Designing a minibinder against a bacterial mRNA interferase

Target sequence: MTNPFKLGEIYLVRFDPSVGKEYKKIRPGLIVQNENITSNYITVVPISSKIEHCKMPDILIERNGKNRLEFDSRIIVQQISSFDHSRFIKKIGAVSSPVLRQVRGYLRRHFLL

Starting binder: EEEEEEDEEEFLSDEEFEEFAKQAFKEAFKKYSKKSKKKFSDSFKKRIIRLFVKTVKKNGKVKNKKILKEPVKSFLKEFLPPN

In silico complex, binder last:
């Protein structure tokens, strides 16, 4: 199986629980999957437009032409999750290298690596 | 110690502290924006300034100008990408 999901890309993703309610919540998610790993499960970090709730280790990101986010947002790194690829609906953009490095730097620190 | 209450440090009212925090952030953010060669929208700047002011406001009854230098640097480093 070819892995079309690239590190640093932003997809629209269904984040809801598996039963009934999962179809009510589609939000942007940042791909943090190791590109060298082919899997049905894709590791992603959710993105929220509610930047007023920003707290460590969230990362603030302004909407722009590259990420194509609808709103200025926060990347909620602590909610990193792995989901079946069927939850990934559509690529909308990508983050810049500095943003991706910041996300990955936090993950290393969080996991004591 | 009471003699050094006037050691150039002025304690600010809540309103004065908020305004000073806003200005300190704006100056630091201006430098950050130049170094990153990025222009940010006014709406984004306004929202993150508000977030910063809210954050530092929670930290204290000690409201002097010196305490803002490190919180501004920390905020930029923690929440925005490096240059």

All structures here are computed, and so is every verdict on whether a swap strengthens, weakens or preserves binding; nothing is measured.

How does the starting binder fare with F79V, P81V and P82S?

Prediction: It ranks lower. These swaps shrink an aromatic side chain in helix 3 and remove rigid prolines from the tail loop. Neither version is placed reliably on the target, so contacts cannot explain the drop. The start remains the current lead.

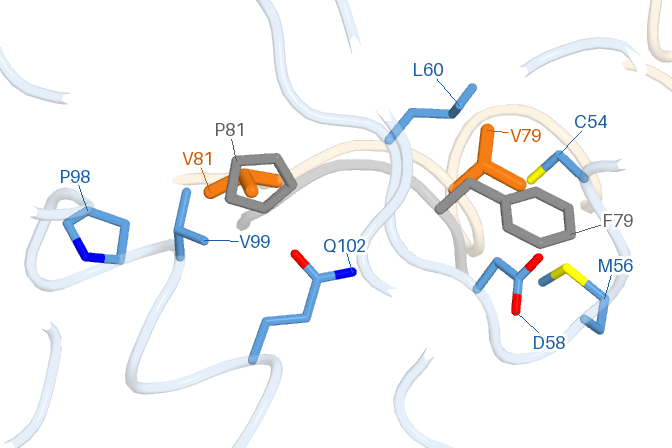
F79V and P81V near target Met56, Leu60 and Val99, with old side chains gray, new ones orange and target residues blue. Dashes in these pictures mark polar contacts in a single prediction; the text counts only contacts that most of the models share.

What happens with binder swaps F44H, E78Y and L80M?

Prediction: The design ranks lower. Helix 2 gains a more polar ring, helix 3 loses an acid, and the tail gains a flexible methionine. How it docks is still uncertain.

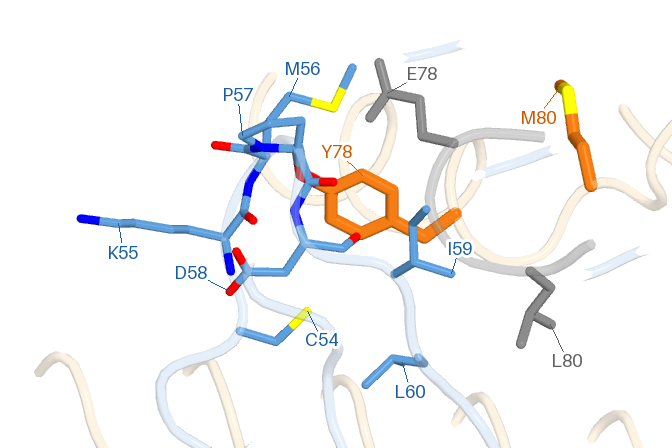
E78Y and L80M near target Met56, Ile59 and Leu60.

What about F44N, R47V and E78W?

Prediction: This combination also ranks lower. The binder's helix 2 gives up a ring and a positive charge, while bulky tryptophan enters helix 3. No dependable contacts emerge to single out a cause.

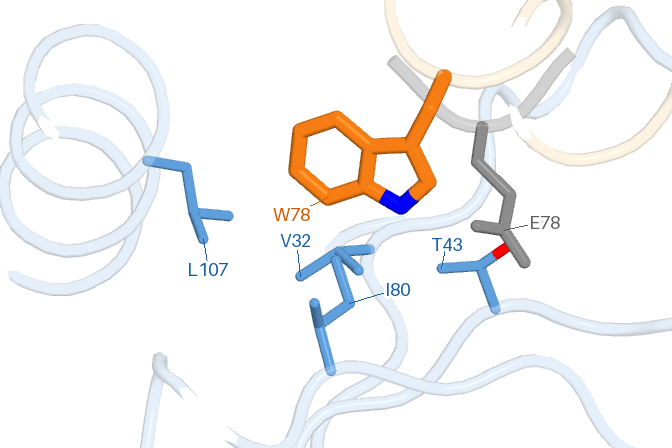
E78W, with the old binder overlaid on the new pose, near target Val32, Ile80 and Leu107.

How do R47Q, E78L and L80F compare with the current lead?

Prediction: They rank lower. Both charged binder residues become neutral and the tail becomes aromatic, but the added hydrophobic surface yields no clear docking site.

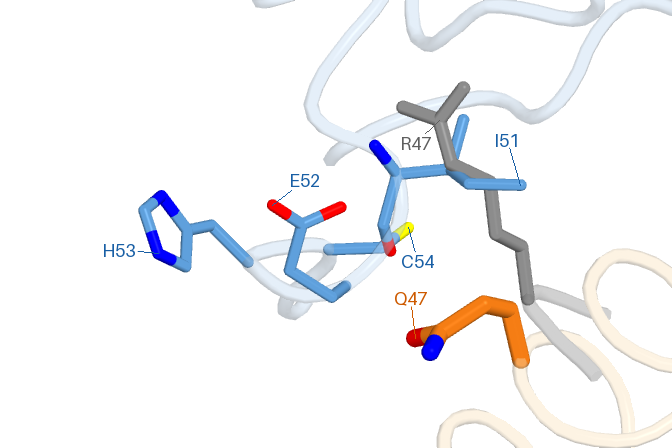
R47Q, overlaid, near target Ile51, Glu52 and His53.

What follows from F44Y, I48M and L51M, all in the binder's helix 2?

Prediction: The design ranks lower. These are mild changes, adding a hydroxyl and replacing branched side chains with flexible ones. With the pose unresolved, the reason is unknown.

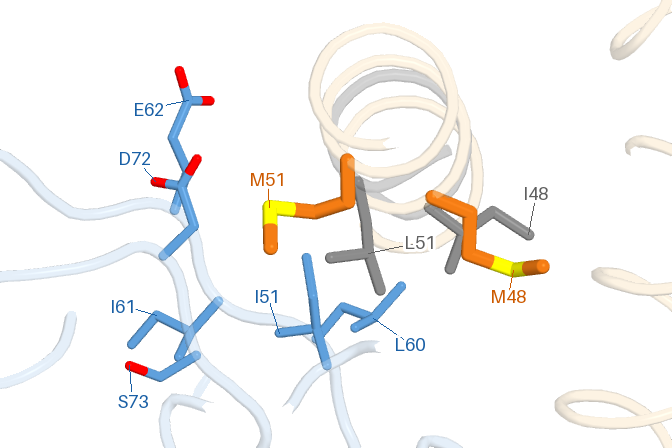
L51M and I48M, overlaid, near target Ile51, Leu60 and Ile61.

Where do Q23K, K61I and E78N leave the binder?

Prediction: It ranks lower. Helix 1 gains a positive charge, a loop loses one, and helix 3 trades an acid for an amide. Its placement stays unclear.

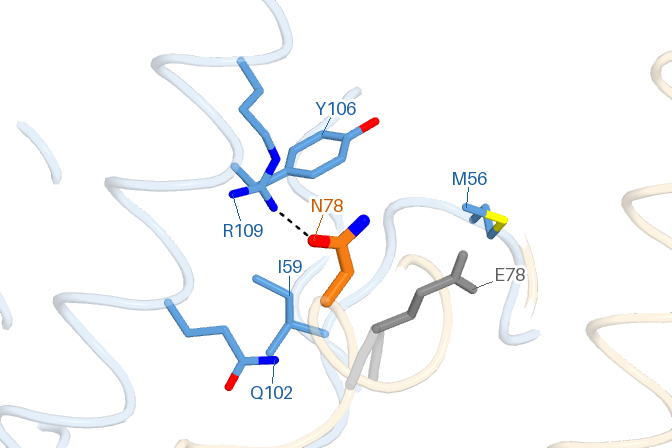
E78N near target Met56, Gln102 and Tyr106.

How does a design with F44K, R47W and P81K do?

Prediction: It ranks lower. Aromatic and basic side chains effectively trade places on the binder's helix 2, and lysine replaces a tail proline, without producing a trustworthy interface.

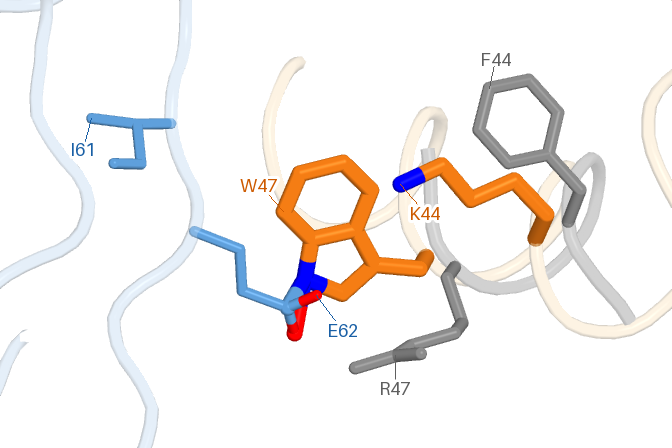
R47W and F44K, overlaid, near target Ile61 and Glu62.

What is the effect of F40I, F44Y and K54N?

Prediction: The binder ranks lower. The loop before helix 2 loses a ring, and the helix gains a hydroxyl and loses a charge. Both designs with Tyr44 fall short, though neither tests it alone.

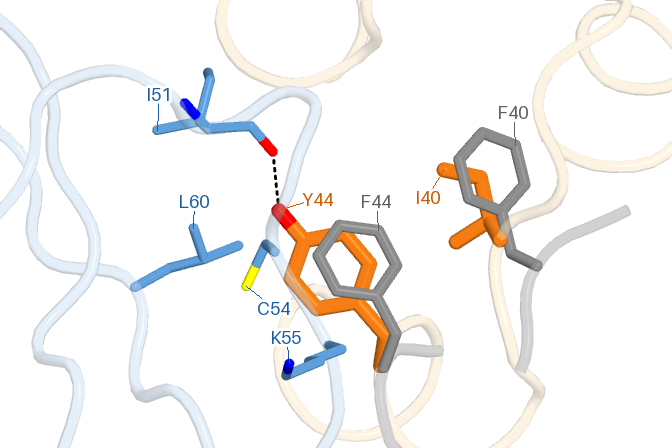
F44Y and F40I, overlaid, near target Ile51, Cys54 and Leu60.

What do S41Y, S43R and P82W do?

Prediction: Together they rank lower. Large side chains replace small ones around the start of the binder's helix 2 and in its tail. No firm pose shows which swap matters.

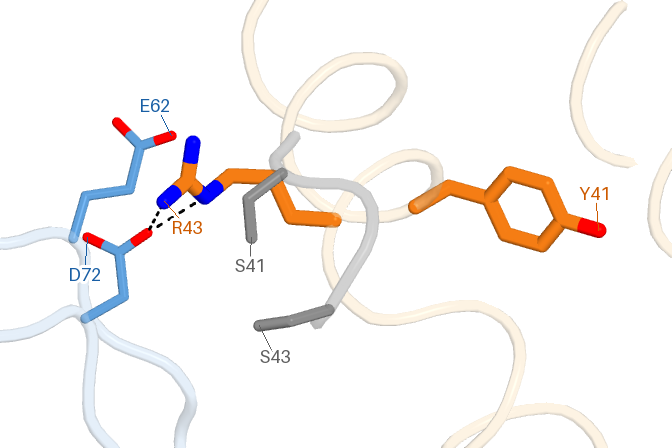
S43R and S41Y, overlaid, near target Glu62 and Asp72.

How about R47K, L51T and N83S?

Prediction: This design ranks lower. The binder's helix 2 keeps its charge but has less hydrophobic bulk, and its terminal residue shortens. The contacts are too uncertain to interpret.

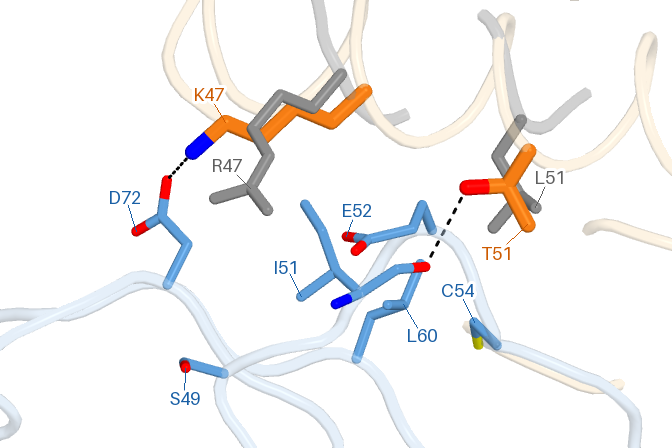
R47K and L51T near target Ile51, Glu52 and Asp72.

Where does the binder stand with F44L, F79Y and L80K?

Prediction: It ranks lower. Helix 2 loses a ring, while the end of helix 3 and the adjoining loop become more polar. Its position on the target remains unsettled.

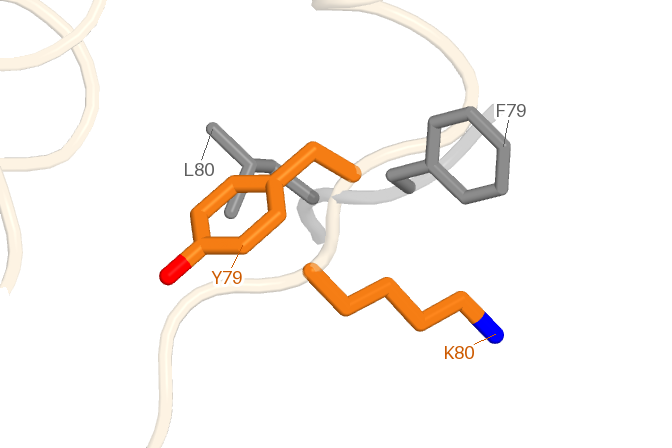
F79Y and L80K, overlaid, with no target residue close enough to draw.

What comes of F40K, R47H and F75N?

Prediction: The result ranks lower. Polar residues replace binder phenylalanines in a loop and helix 3, and histidine offers less reach and charge than arginine. Again, no reliable contacts explain it.

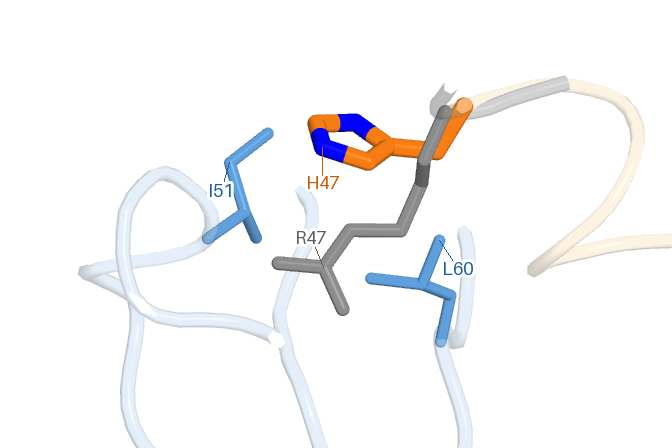
R47H, overlaid, near target Ile51 and Leu60.

How do S41N, S43P and L80A fare?

Prediction: They rank lower. An amide and a proline arrive around the start of the binder's helix 2, and the tail loses hydrophobic bulk. The docking is still ambiguous.

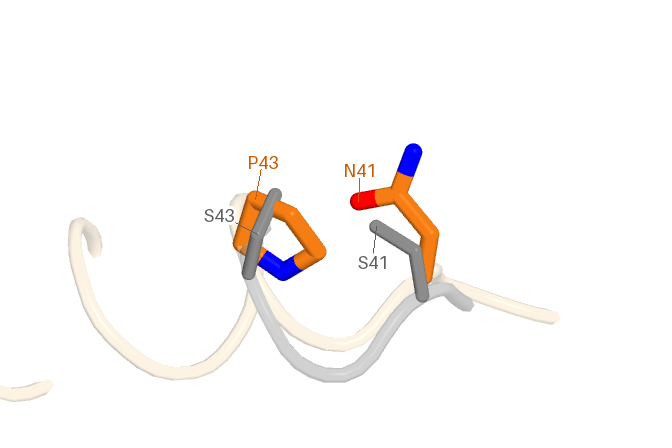
S41N and S43P, overlaid, with no target residue close enough to draw.

What happens with I48V, L51G and L80H?

Prediction: The design ranks lower. All three swaps reduce the binder's hydrophobic character. Glycine might also loosen helix 2, but no dependable pose supports that inference.

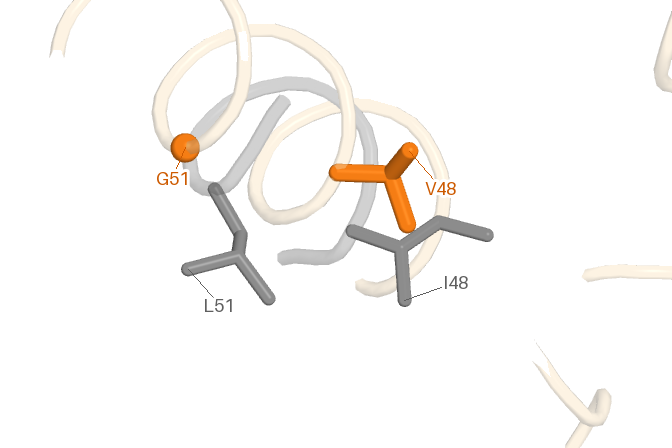
L51G and I48V, overlaid, with no target residue close enough to draw.

What about F40V, R47L and P82E?

Prediction: This set ranks lower. The binder loses a loop ring and a helix 2 arginine and gains an acid in its tail, with no well-defined interface resulting.

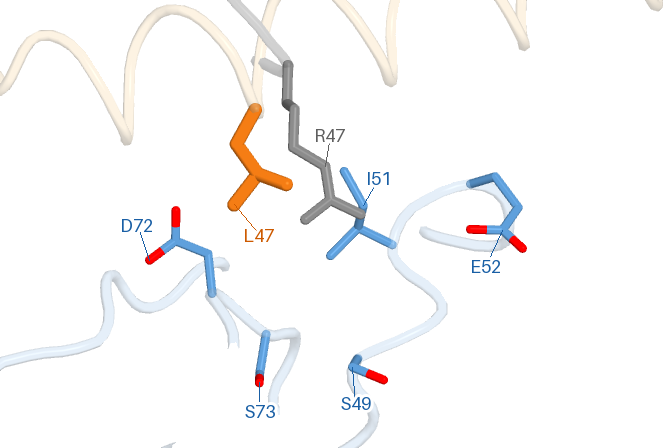
R47L near target Ile51, Glu52 and Asp72.

How does the binder do with F44S, L51F and F75L?

Prediction: It ranks lower. Aromatic bulk moves along helix 2 and leaves helix 3, but the pose stays doubtful. None of the swaps so far is kept.

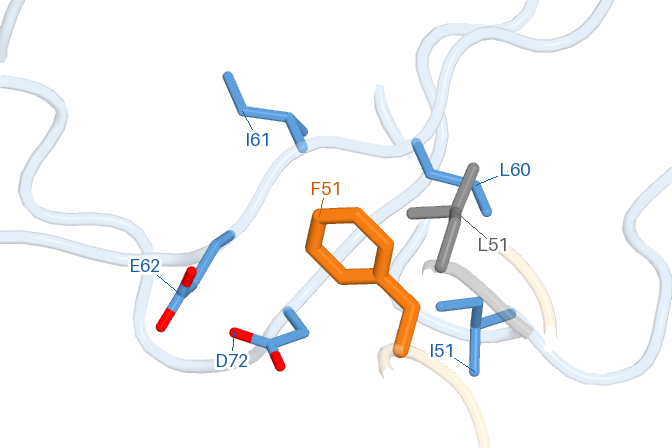
L51F, overlaid, near target Ile51, Leu60 and Ile61.

What is the effect of F40L, I49V and N83Q?

Prediction: The design ranks far higher and becomes the current lead, keeping all three swaps. Where the start had no reliable placement, this binder has a defined one. Its terminal Gln83 hydrogen-bonds to the backbone of target Leu60 and Glu62 and rests against Ile61, while its own backbone bonds to target Ser96. Binder Leu40, in the loop before helix 2, lies against target Glu62. Binder Val49, in helix 2, makes no lasting target contact.

Glutamine is one carbon longer than asparagine, which plausibly lets its amide reach the target backbone and anchor the tail. Because the swaps arrive together, none can take sole credit.

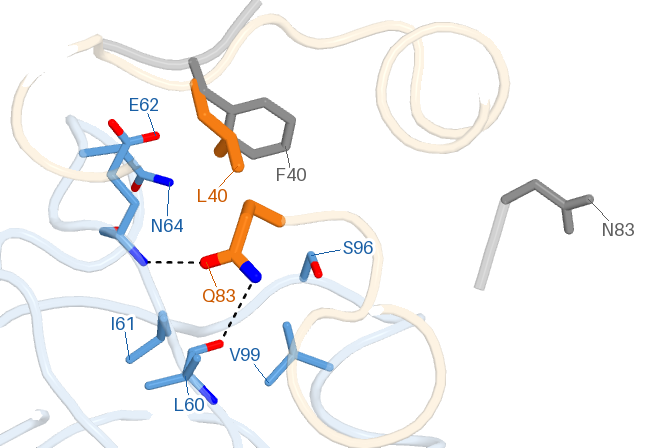
N83Q and F40L, overlaid, near target Leu60, Ile61, Glu62 and Ser96.

What do S43R, L51A and T55Y, all in helix 2, do to the current lead?

Prediction: This design ranks far higher, and its swaps are kept. Binder Ser43 had no steady partner, whereas Arg43 forms salt bridges with target Glu62 and Asp72, although it also presses against the like-charged Arg63. Binder Leu51 touched target Glu52, Cys54 and Leu60; the smaller Ala51 meets target Ile51 instead. Binder Thr55 made no consistent contact, and Tyr55 only grazes target Cys54, Lys55 and Met56.

Elsewhere, binder Phe44 gains contact with target Leu60, binder Arg47 bonds to the backbone of target Asp72, and binder Lys54 meets target Glu52. Binder Pro82 loses its backbone bond to target Ser96. Charge pairing and a reseated helix may explain the gain, but no swap is isolated. S43R also appeared in a design that ranked lower, so its value may depend on the accompanying residues.

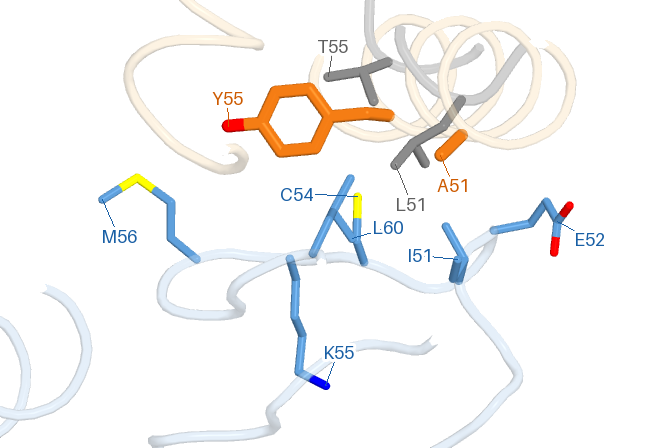
L51A and T55Y near target Ile51, Cys54, Met56 and Leu60.

The best design overall carries F40L, S43R, I49V, L51A, T55Y and N83Q, and ranks far higher than the start, with a confidently predicted interface.

Final binder: EEEEEEDEEEFLSDEEFEEFAKQAFKEAFKKYSKKSKKKLSDRFKKRIVRAFVKYVKKNGKVKNKKILKEPVKSFLKEFLPPQ

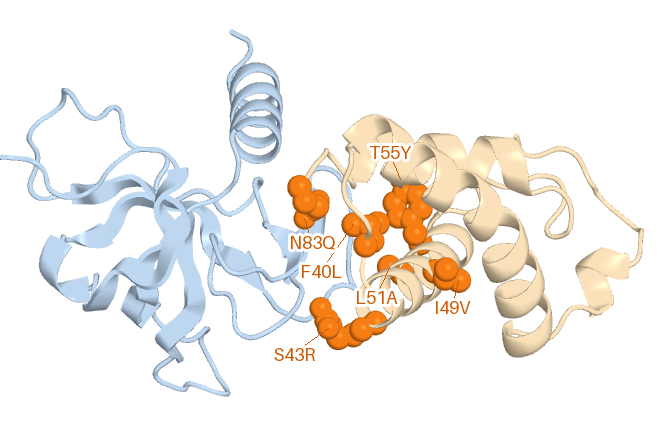
The final complex, with the target pale blue, the binder pale orange and side chains that differ from the start as orange spheres.

The predictions favor hydrophobic cover around the target's Ile59 to Ile61 strand and neighboring loops. Binder Phe44 covers target Ile51, Leu60 and Ile61, with small Ala51 alongside. Binder Phe79 spans target Cys54, Met56 and Leu60 and pairs backbones with Leu60, flanked by binder Phe75 and Leu80. Binder Pro81 and Pro82 rest on the target helix around Pro98, Val99 and Gln102.

Around that patch, they favor long basic side chains facing acids: binder Arg43 for target Glu62 and Asp72, and binder Arg47 for target Glu52. Hydrogen-bonding groups complete the interface, with binder Ser41 at target Glu62, binder Glu78 at target Tyr106, and binder Gln83 reaching the target backbone.

The predictions argue for caution in replacing binder Phe44, Arg47, Phe75 or the stretch from Glu78 to Pro82. Every design that ranked lower altered at least one of these, though always among other swaps and without a reliable pose, so no single position is shown to be essential.